# Fitting an antibody to the molybdopterin synthase sulfur carrier

The sulfur carrier subunit of bacterial molybdopterin synthase poses a mixed chemical problem. The site combines greasy side chains, which favor being buried, with charged groups and a glycine-rich tail, which need water or polar partners. An antibody has to cover the first without stranding the second.

Target sequence: MPTVTLLYFANVAEKLGKREESRDVPQGCTPQCLRGTLMHDYRQVGEMFMHCRVAINEEFAADDQELKDGDVVALIPPVSGG

Starting antibody Fv: VH: QVQLQESGPGLVKPSETLSLTCTVSGGSISNENVLWGWIRQPPGKGLEWIGSIDYSGSPSYNPSLKSRVTISVDTSKNQFSLKMNSMTAADTAVYYCARLEIKVLLHRPPSLQLVVDYWGQGTLVTVSS VL: QSALTQPPSVSGAPGQRVAISCTGSSANIGVLDYVHWYQQLPRTAPKLLIYGDDRRYSGVPDRFSGSQSGTSASLVITGLQPEDEADYFCQSDEGDTRILVFGTGTKVTVL

A model of the two together, with the target as the first chain:
């Protein structure tokens, strides 16, 4: 199973109480797969994961881009107005 | 390729409202990886960020200007706009519309950063009685 | 609103090295995050020069370099050329608030 580093920002990080975690993901997992897994595991954040953009190794990723071992994956919630 | 063009009046009376529009061409305003912003520069002085907005209409404003600034987006016209109330002589400046790109930077504390990667040519707005 | 502090002007002869400092003075956090740099040629809009402290934007010559240490950042121009005469601005965010802060600006004069 690939191991990735997940990075959380803004209100997602606040609700989770952490900004970073290491996670094993299924082989062939994509940003779409990741959002679903996180939504299931972290019900306190819930649907907010479905609205996150995903960046892999500093570049925004397509929803069907396969995660690989050692990837650094950022979950970027929508910008909130001030 | 992406081009930004400001339009609006060059002269505003004191206490009146400034209204500017930025037309985006060569790209779609409905780009979720960017923000659309307004930045001004008084003659011979520095740059001041006024505010920015995403394509869904969620704005952020400079706290020192927030009480009198409204930014909006019209995706059907590929435009975004600035309204600034209660103009004074101190508001005389070149006003730029801008595209802000979100940079994901991971080599120090991980951070999301905004950089201005496209600027309009700017429009001088003079506030004069 | 806090501003980033820059020297008002620096000068050098062609071929020389000049450096421009950018110092954080935020009352909230007091920490300079990533710093970005813009060049503004006379009577033109600014353009992005350096982002993420030290990463050159596309098309920027390698005589431009940047660095960051603590609450201070620096833009260095080596092999100074007449076309480098411009105003230079640093920029950062105030924390995670999406509030952009520009530096006070530095005029570079080529002697």
């Amino acid at each position: 199973m690939p191991t990735v580093t997940l990075l959380y920002f803004a209100n997602v990080a606040e609700k989770l109480g952490k900004r970073e975690e290491s996670r094993d993901v299924p082989q062939g997992c994509t940003p779409q797969c990741l959002r679903g897994t996180l939504m299931h595991d972290y019900r306190q954040v819930g649907e907010m994961f479905m609205h996150c953009r995903v960046a892999i190794n500093e570049e925004f990723a397509a929803d069907d881009q396969e995660l690989k071992d050692g990837d650094v994956v950022a979950l970027i919630p929508p910008v909130s107005g001030g | 390729q992406v081009q930004l063009q400001e339009s609006g009046p060059g002269l505003v009376k004191p206490s009146e409202t400034l209204s500017l529009t930025c037309t985006v061409s060569g790209g779609s305003i409905s780009n979720e990886n960017v923000l659309w912003g307004w930045i001004r520069q008084p003659p011979g002085k520095g740059l001041e960020w006024i505010g920015s907005i995403d394509y869904s209409g969620s704005p952020s404003y400079n706290p020192s200007l927030k009480s009198r600034v409204t930014i909006s987006v019209d995706t059907s016209k590929n435009q975004f706009s600035l309204k600034m109330n209660s103009m004074t002589a101190a508001d005389t400046a070149v006003y730029y519309c801008a595209r802000l790109e979100i940079k994901v930077l991971l080599h120090r504390p991980p951070s999301l950063q905004l950089v201005v990667d496209y600027w309009g040519q700017g429009t001088l707005v003079t506030v004069s009685s | 609103q806090s501003a980033l502090t820059q020297p008002p002007s620096v000068s050098g002869a062609p071929g020389q090295r000049v450096a421009i400092s950018c110092t954080g003075s935020s009352a909230n956090i007091g920490v300079l995050d990533y710093v970005h740099w813009y060049q503004q040629l006379p009577r033109t809009a600014p353009k992005l020069l350096i982002y993420g402290d030290d990463r050159r934007y596309s098309g920027v010559p390698d005589r431009f370099s940047g660095s960051q240490s603590g609450t201070s950042a620096s833009l260095v121009i080596t092999g100074l050329q007449p076309e480098d005469e411009a105003d230079y601005f640093c920029q950062s965010d105030e924390g995670d608030t999406r509030i952009l802060v520009f530096g006070t600006g530095t005029k570079v004069t080529v002697l």

Numbering runs sequentially along each chain, and antibody residues are marked heavy or light. All structures and binding effects here are computed estimates that only experiments could confirm.

In the starting model, heavy CDR-H3 lay across the target's Leu7, Phe9, Ala55, Phe60, Val72 and Ile76. Heavy Glu32 formed a salt bridge with target Arg53, and light Arg55 formed another with target Glu58. A script chose the changes, applying each candidate's to the running best.

## Candidate 1: heavy Pro59Gln

With heavy Pro59Gln, predicted binding was about level with the starting design. This CDR-H2 proline grazed target Gly81, and glutamine merely grazed neighboring Gly82. The new amide found no steady partner, and the change was not kept.

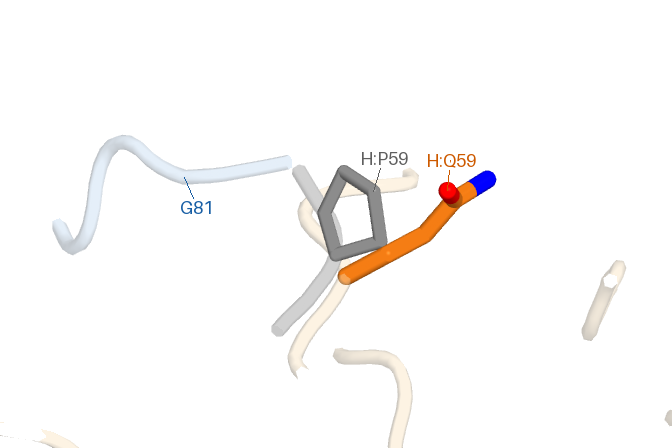
Heavy Pro59Gln near target Gly81, with the old side chain gray, the new one orange and the target blue. Only one of the repeated predictions is pictured each time, with dashes for its possible hydrogen bonds; only those that persist from model to model count as bonds in the text.

## Candidate 2: heavy Pro110Gly + Leu112Phe

When heavy Pro110Gly + Leu112Phe was applied, predicted binding went down. In CDR-H3, proline had rested on target Leu7, whereas glycine only brushed Phe9 and Arg19. The phenylalanine kept leucine's contact with target Ile76 but traded Phe9 for Val79, and heavy Ser58 lost its hydrogen bond to the Val79 backbone. A looser loop or an ill-fitting ring could be responsible. Both changes were dropped.

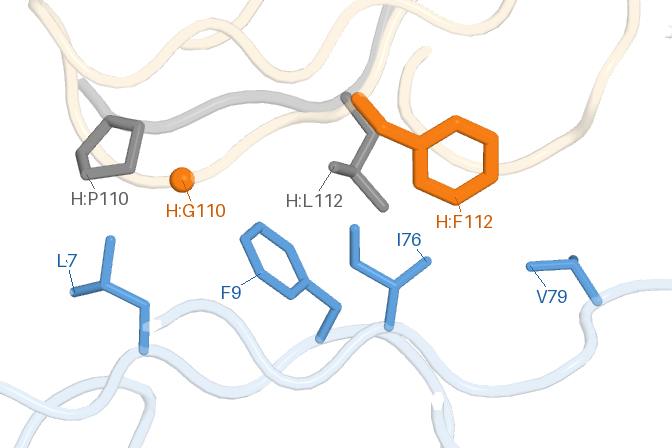
Heavy Pro110Gly + Leu112Phe with target Leu7, Phe9, Ile76 and Val79.

## Candidate 3: heavy Glu32Ser + light Gly30Glu

What happened with heavy Glu32Ser + light Gly30Glu was that predicted binding rose. Serine in CDR-H1 gave up the salt bridge to target Arg53 and hardly reached that residue, while heavy Pro110 gained packing against target Phe9. Light position 30, in CDR-L1, had no steady target contact before or after. Exposed salt bridges can be worth little because water competes for both charges, but neither change can be credited alone. The pair became the running best.

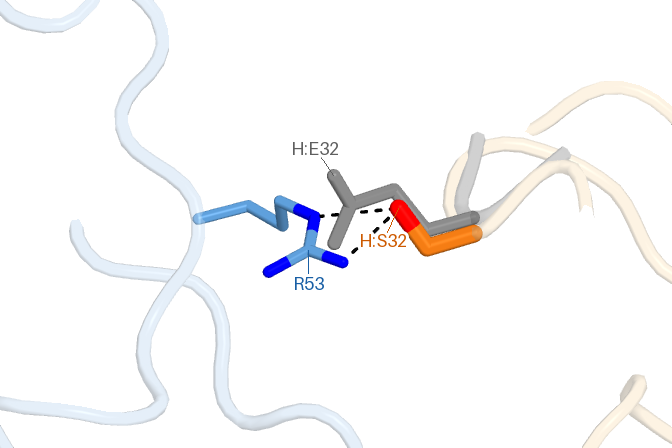
Heavy Glu32Ser beside target Arg53.

## Candidate 4: heavy Leu106His

The predicted outcome for heavy Leu106His, against the running best, was a gain. Histidine preserved this CDR-H3 position's packing on target Asn57, Glu58 and Val72, along with its backbone hydrogen bond to Glu58, and also reached Leu7. Heavy Val104 lost contact with Glu58. A flat ring with polar nitrogens plausibly suits this boundary between greasy and polar surface. The histidine was carried forward.

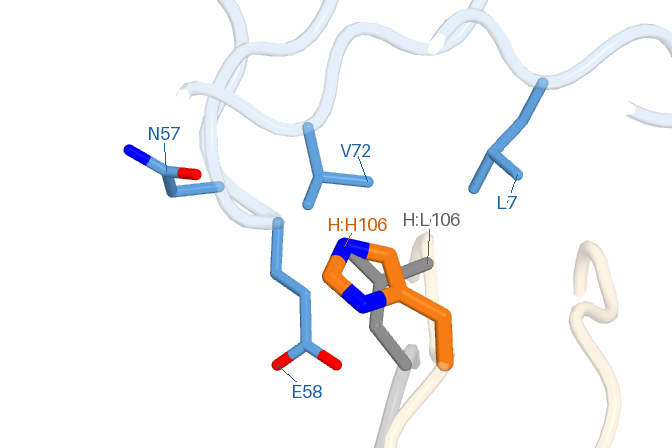
Heavy Leu106His among target Leu7, Asn57, Glu58 and Val72.

## Candidate 5: heavy Ser32Met

The antibody bearing heavy Ser32Met was predicted to bind about as well as the running best. By now, heavy Ser32 hydrogen-bonded to target Arg53 through its own backbone, and methionine did the same. That bond needs no particular side chain, which may explain the tie. Serine stayed.

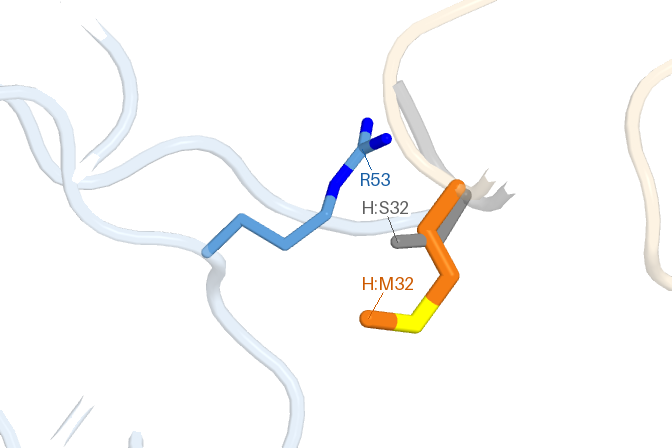
Heavy Ser32Met beside target Arg53.

## Candidate 6: light Ile99Pro

For light Ile99Pro, the prediction was improved binding. Neither residue at this CDR-L3 position made steady target contact. Heavy Val104 gained packing on target Phe60, while light Asp96 lost its salt bridge to target Arg19 and light Arg98 left target Val79. Proline restricts the backbone and might have helped indirectly by reshaping the loop, though the contacts do not settle this. It joined the running best.

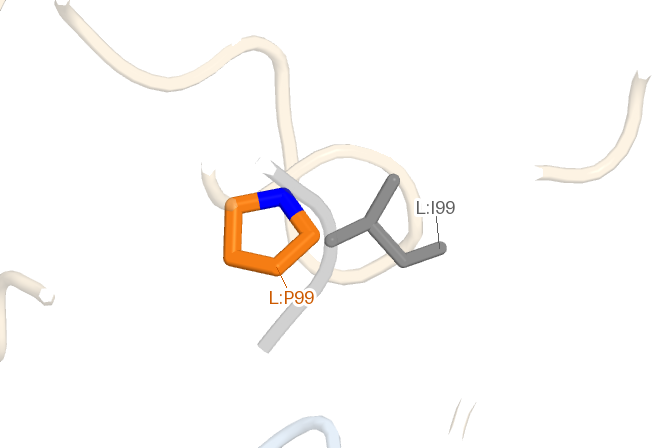
Light Ile99Pro, with no target residue close enough to draw.

## Candidate 7: heavy Leu105Phe

Once heavy Leu105Phe was introduced, predicted binding fell sharply. Both side chains only skimmed target Glu58, but next door in CDR-H3, heavy Val104 lost its packing on target Phe60 and Ile76. Heavy Ser32 also switched from a backbone to a side-chain hydrogen bond with target Arg53. The bulkier ring may have disturbed how the loop sat, and leucine was retained.

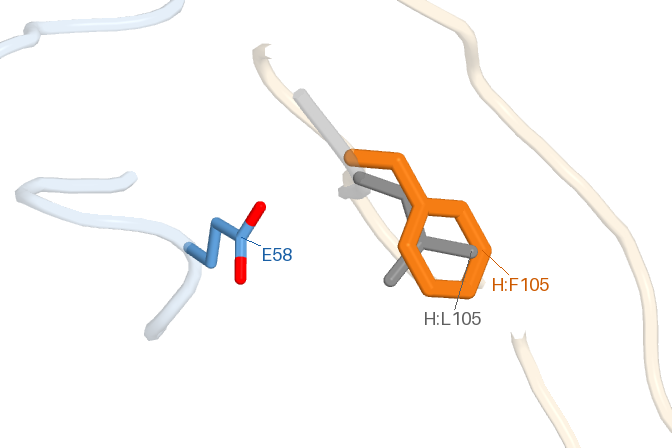
Heavy Leu105Phe near target Glu58.

## Candidate 8: heavy Ser32Arg + Leu112Ser

With heavy Ser32Arg + Leu112Ser, modelled binding dropped steeply. Arginine kept the backbone bond to target Arg53 but brought a positive charge close to target Arg35. Serine at heavy 112 still touched target Phe9 but lost Ile76. The antibody shifted, bringing heavy Ile102 against Arg53. Charge repulsion and lost hydrophobic packing were both plausible causes, and the pair was discarded.

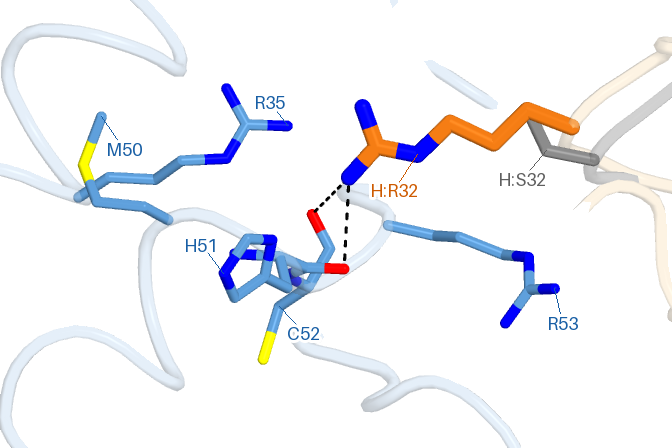
Heavy Ser32Arg with target Arg35, Met50, His51, Cys52 and Arg53.

## Candidate 9: heavy Ser32Tyr + Asp54Ile

Compared with the running best, heavy Ser32Tyr + Asp54Ile came out as a predicted loss. Tyrosine leaned on target Arg53 but lacked serine's backbone bond, while heavy Asn33 picked up both packing and a backbone bond there. In CDR-H2, isoleucine packed against target Val79, which aspartate had scarcely reached. These contacts do not explain the loss or show which change caused it. Neither was kept.

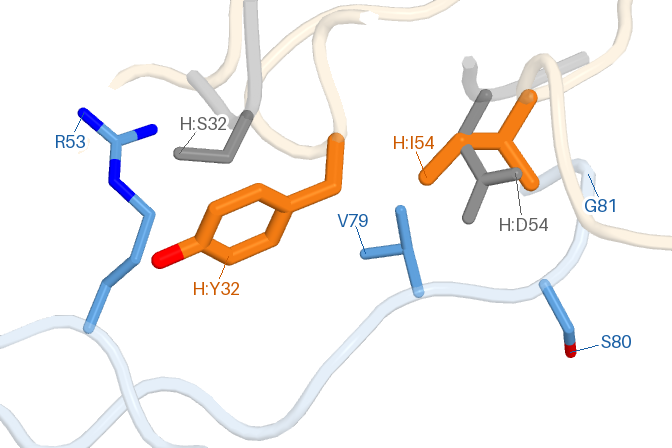
Heavy Ser32Tyr + Asp54Ile with target Arg53, Val79, Ser80 and Gly81.

## Candidate 10: heavy Ser60Thr

Carrying heavy Ser60Thr, the antibody was expected to hold the target about as well as the running best. This CDR-H2 serine hydrogen-bonded to the backbone of target Gly81 and lay against Gly81 and Gly82. Threonine bonded to the Ser80 backbone instead and still packed on Gly81. Either hydroxyl could apparently engage the tail, so serine remained.

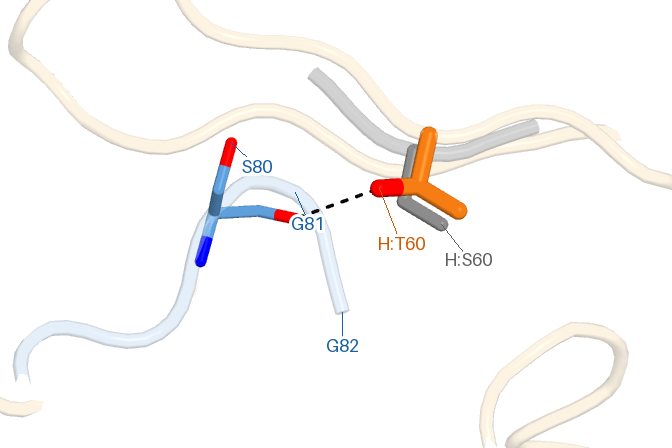
Heavy Ser60Thr with target Ser80, Gly81 and Gly82.

## Candidate 11: heavy Val104His + Leu112Phe

The call for heavy Val104His + Leu112Phe was much weaker predicted binding. Valine had nestled against target Ala55, Phe60 and Ile76, and leucine against Phe9 and Ile76. The new complex could not be placed with confidence, so its contacts are unknown. Two larger rings may have crowded this hydrophobic patch. The running best stood.

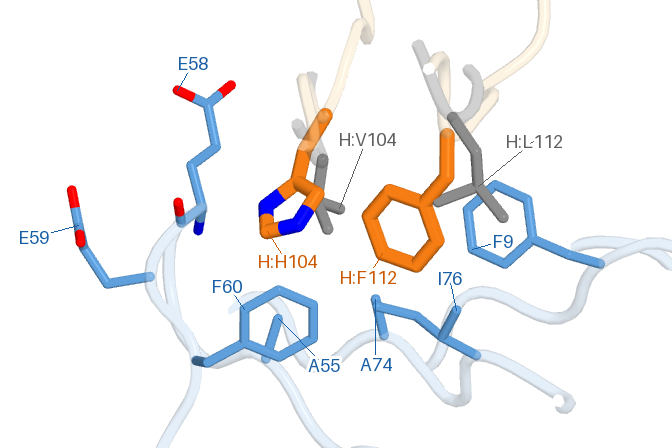
Heavy Val104His + Leu112Phe with target residues including Phe9, Ala55, Phe60 and Ile76.

## Candidate 12: heavy Leu112Ser

When heavy Leu112Ser was applied alone, predicted binding went far down. Leucine had bridged target Phe9 and Ile76, while the small, polar serine reached only Phe9, probably leaving greasy surface poorly covered. This change was thus sufficient for a loss like candidate 8's, leaving the effect of that candidate's arginine unresolved. Leucine stayed.

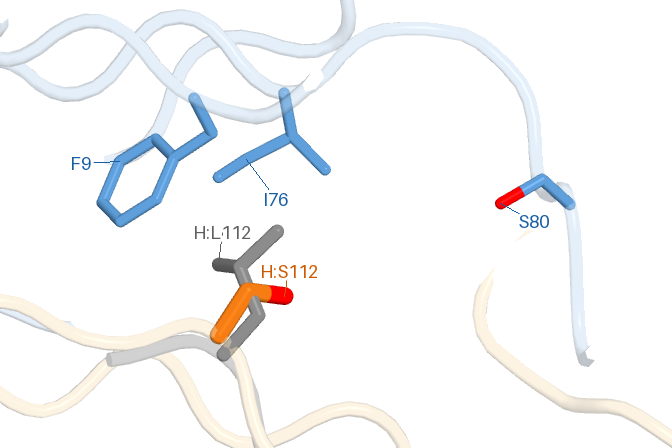
Heavy Leu112Ser with target Phe9, Ile76 and Ser80.

## Candidate 13: heavy Asn33Leu

Under heavy Asn33Leu, computed binding stayed put. Leucine in CDR-H1 packed on target Arg53 and Phe60, which asparagine had only brushed. Meanwhile, heavy Ser32 exchanged its backbone bond to Arg53 for a side-chain one. The extra packing brought no evident net benefit and was not adopted.

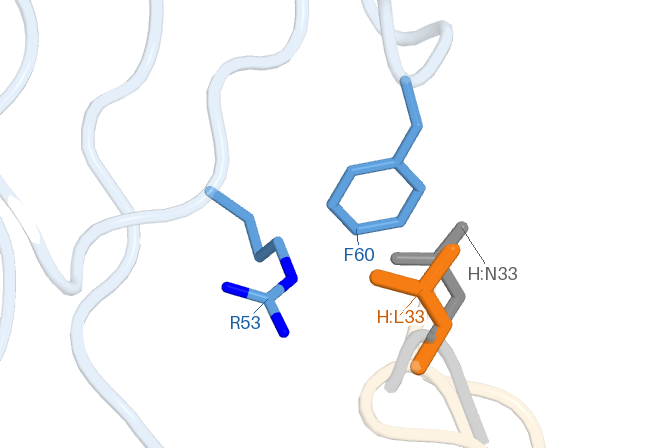
Heavy Asn33Leu with target Arg53 and Phe60.

## Candidate 14: heavy Leu105Tyr

For heavy Leu105Tyr, the predicted result against the running best was a large loss. Like leucine, tyrosine hardly met target Glu58, and heavy His107 lost its backbone hydrogen bond to that residue. Both aromatics tried here cost contacts at nearby loop positions, suggesting that leucine helps CDR-H3 keep its shape. It was retained.

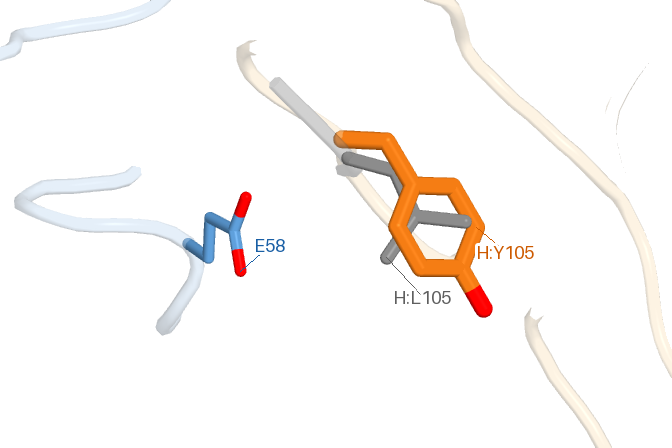
Heavy Leu105Tyr near target Glu58.

## Candidate 15: heavy Leu35Tyr

The antibody with heavy Leu35Tyr was predicted to bind about as tightly as the running best. Tyrosine in CDR-H1 packed on target Val79, which leucine had only grazed, and the antibody shifted. Heavy Ser32 moved its backbone bond from target Arg53 to Val79, heavy Asn33 and Asp54 gained packing on target Arg53 and Ser80 respectively, and heavy Ile102 left target Phe60. Gains and losses seem to have cancelled, and the change was not kept.

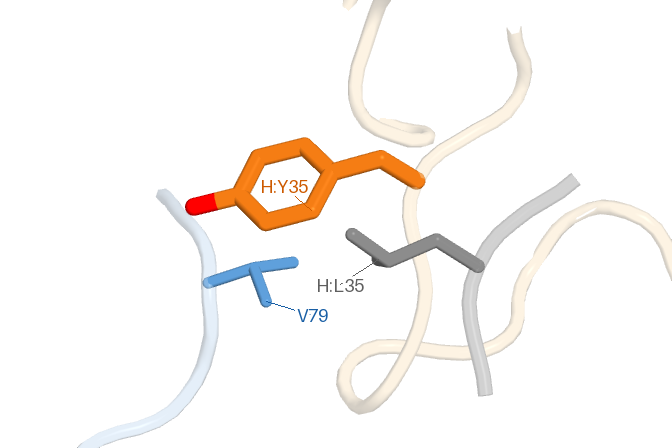
Heavy Leu35Tyr beside target Val79.

## What this target wants from a binder

The overall best was candidate 6, carrying heavy Glu32Ser + Leu106His and light Gly30Glu + Ile99Pro. Its interface was modelled confidently, and its predicted binding was far better than the starting design's.

Final antibody Fv: VH: QVQLQESGPGLVKPSETLSLTCTVSGGSISNSNVLWGWIRQPPGKGLEWIGSIDYSGSPSYNPSLKSRVTISVDTSKNQFSLKMNSMTAADTAVYYCARLEIKVLHHRPPSLQLVVDYWGQGTLVTVSS VL: QSALTQPPSVSGAPGQRVAISCTGSSANIEVLDYVHWYQQLPRTAPKLLIYGDDRRYSGVPDRFSGSQSGTSASLVITGLQPEDEADYFCQSDEGDTRPLVFGTGTKVTVL

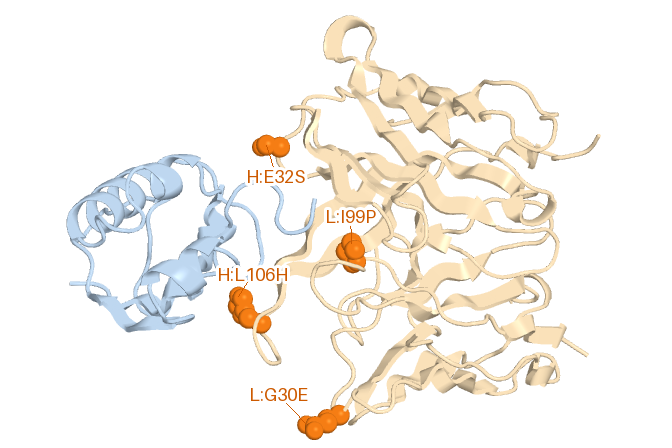
The final complex, with the target pale blue, the antibody pale orange and side chains that differ from the start as orange spheres.

The predictions favor an interface carried by CDR-H3, with aliphatic side chains over the hydrophobic patch: heavy Ile102 on target Phe60, Val104 on Ala55, Phe60 and Ile76, Pro110 on Leu7 and Phe9, and Leu112 on Phe9 and Ile76. At the polar edge, they prefer histidine to leucine at heavy 106. Target Glu58 is held there by hydrogen bonds from heavy His106 and His107 and a salt bridge from light Arg55.

Around the rim, serine or methionine serves at heavy 32, whose backbone meets target Arg53, and either serine or threonine at heavy 60 suits the tail. Proline is favored at light 99 despite making no steady contact.

The predictions argue against serine at heavy 112 and against phenylalanine or tyrosine at heavy 105. Rings at heavy 104 and 112 and glycine at heavy 110 also look risky, though they were tried only in combinations. Extra packing from heavy 33 or 35 offered no predicted advantage.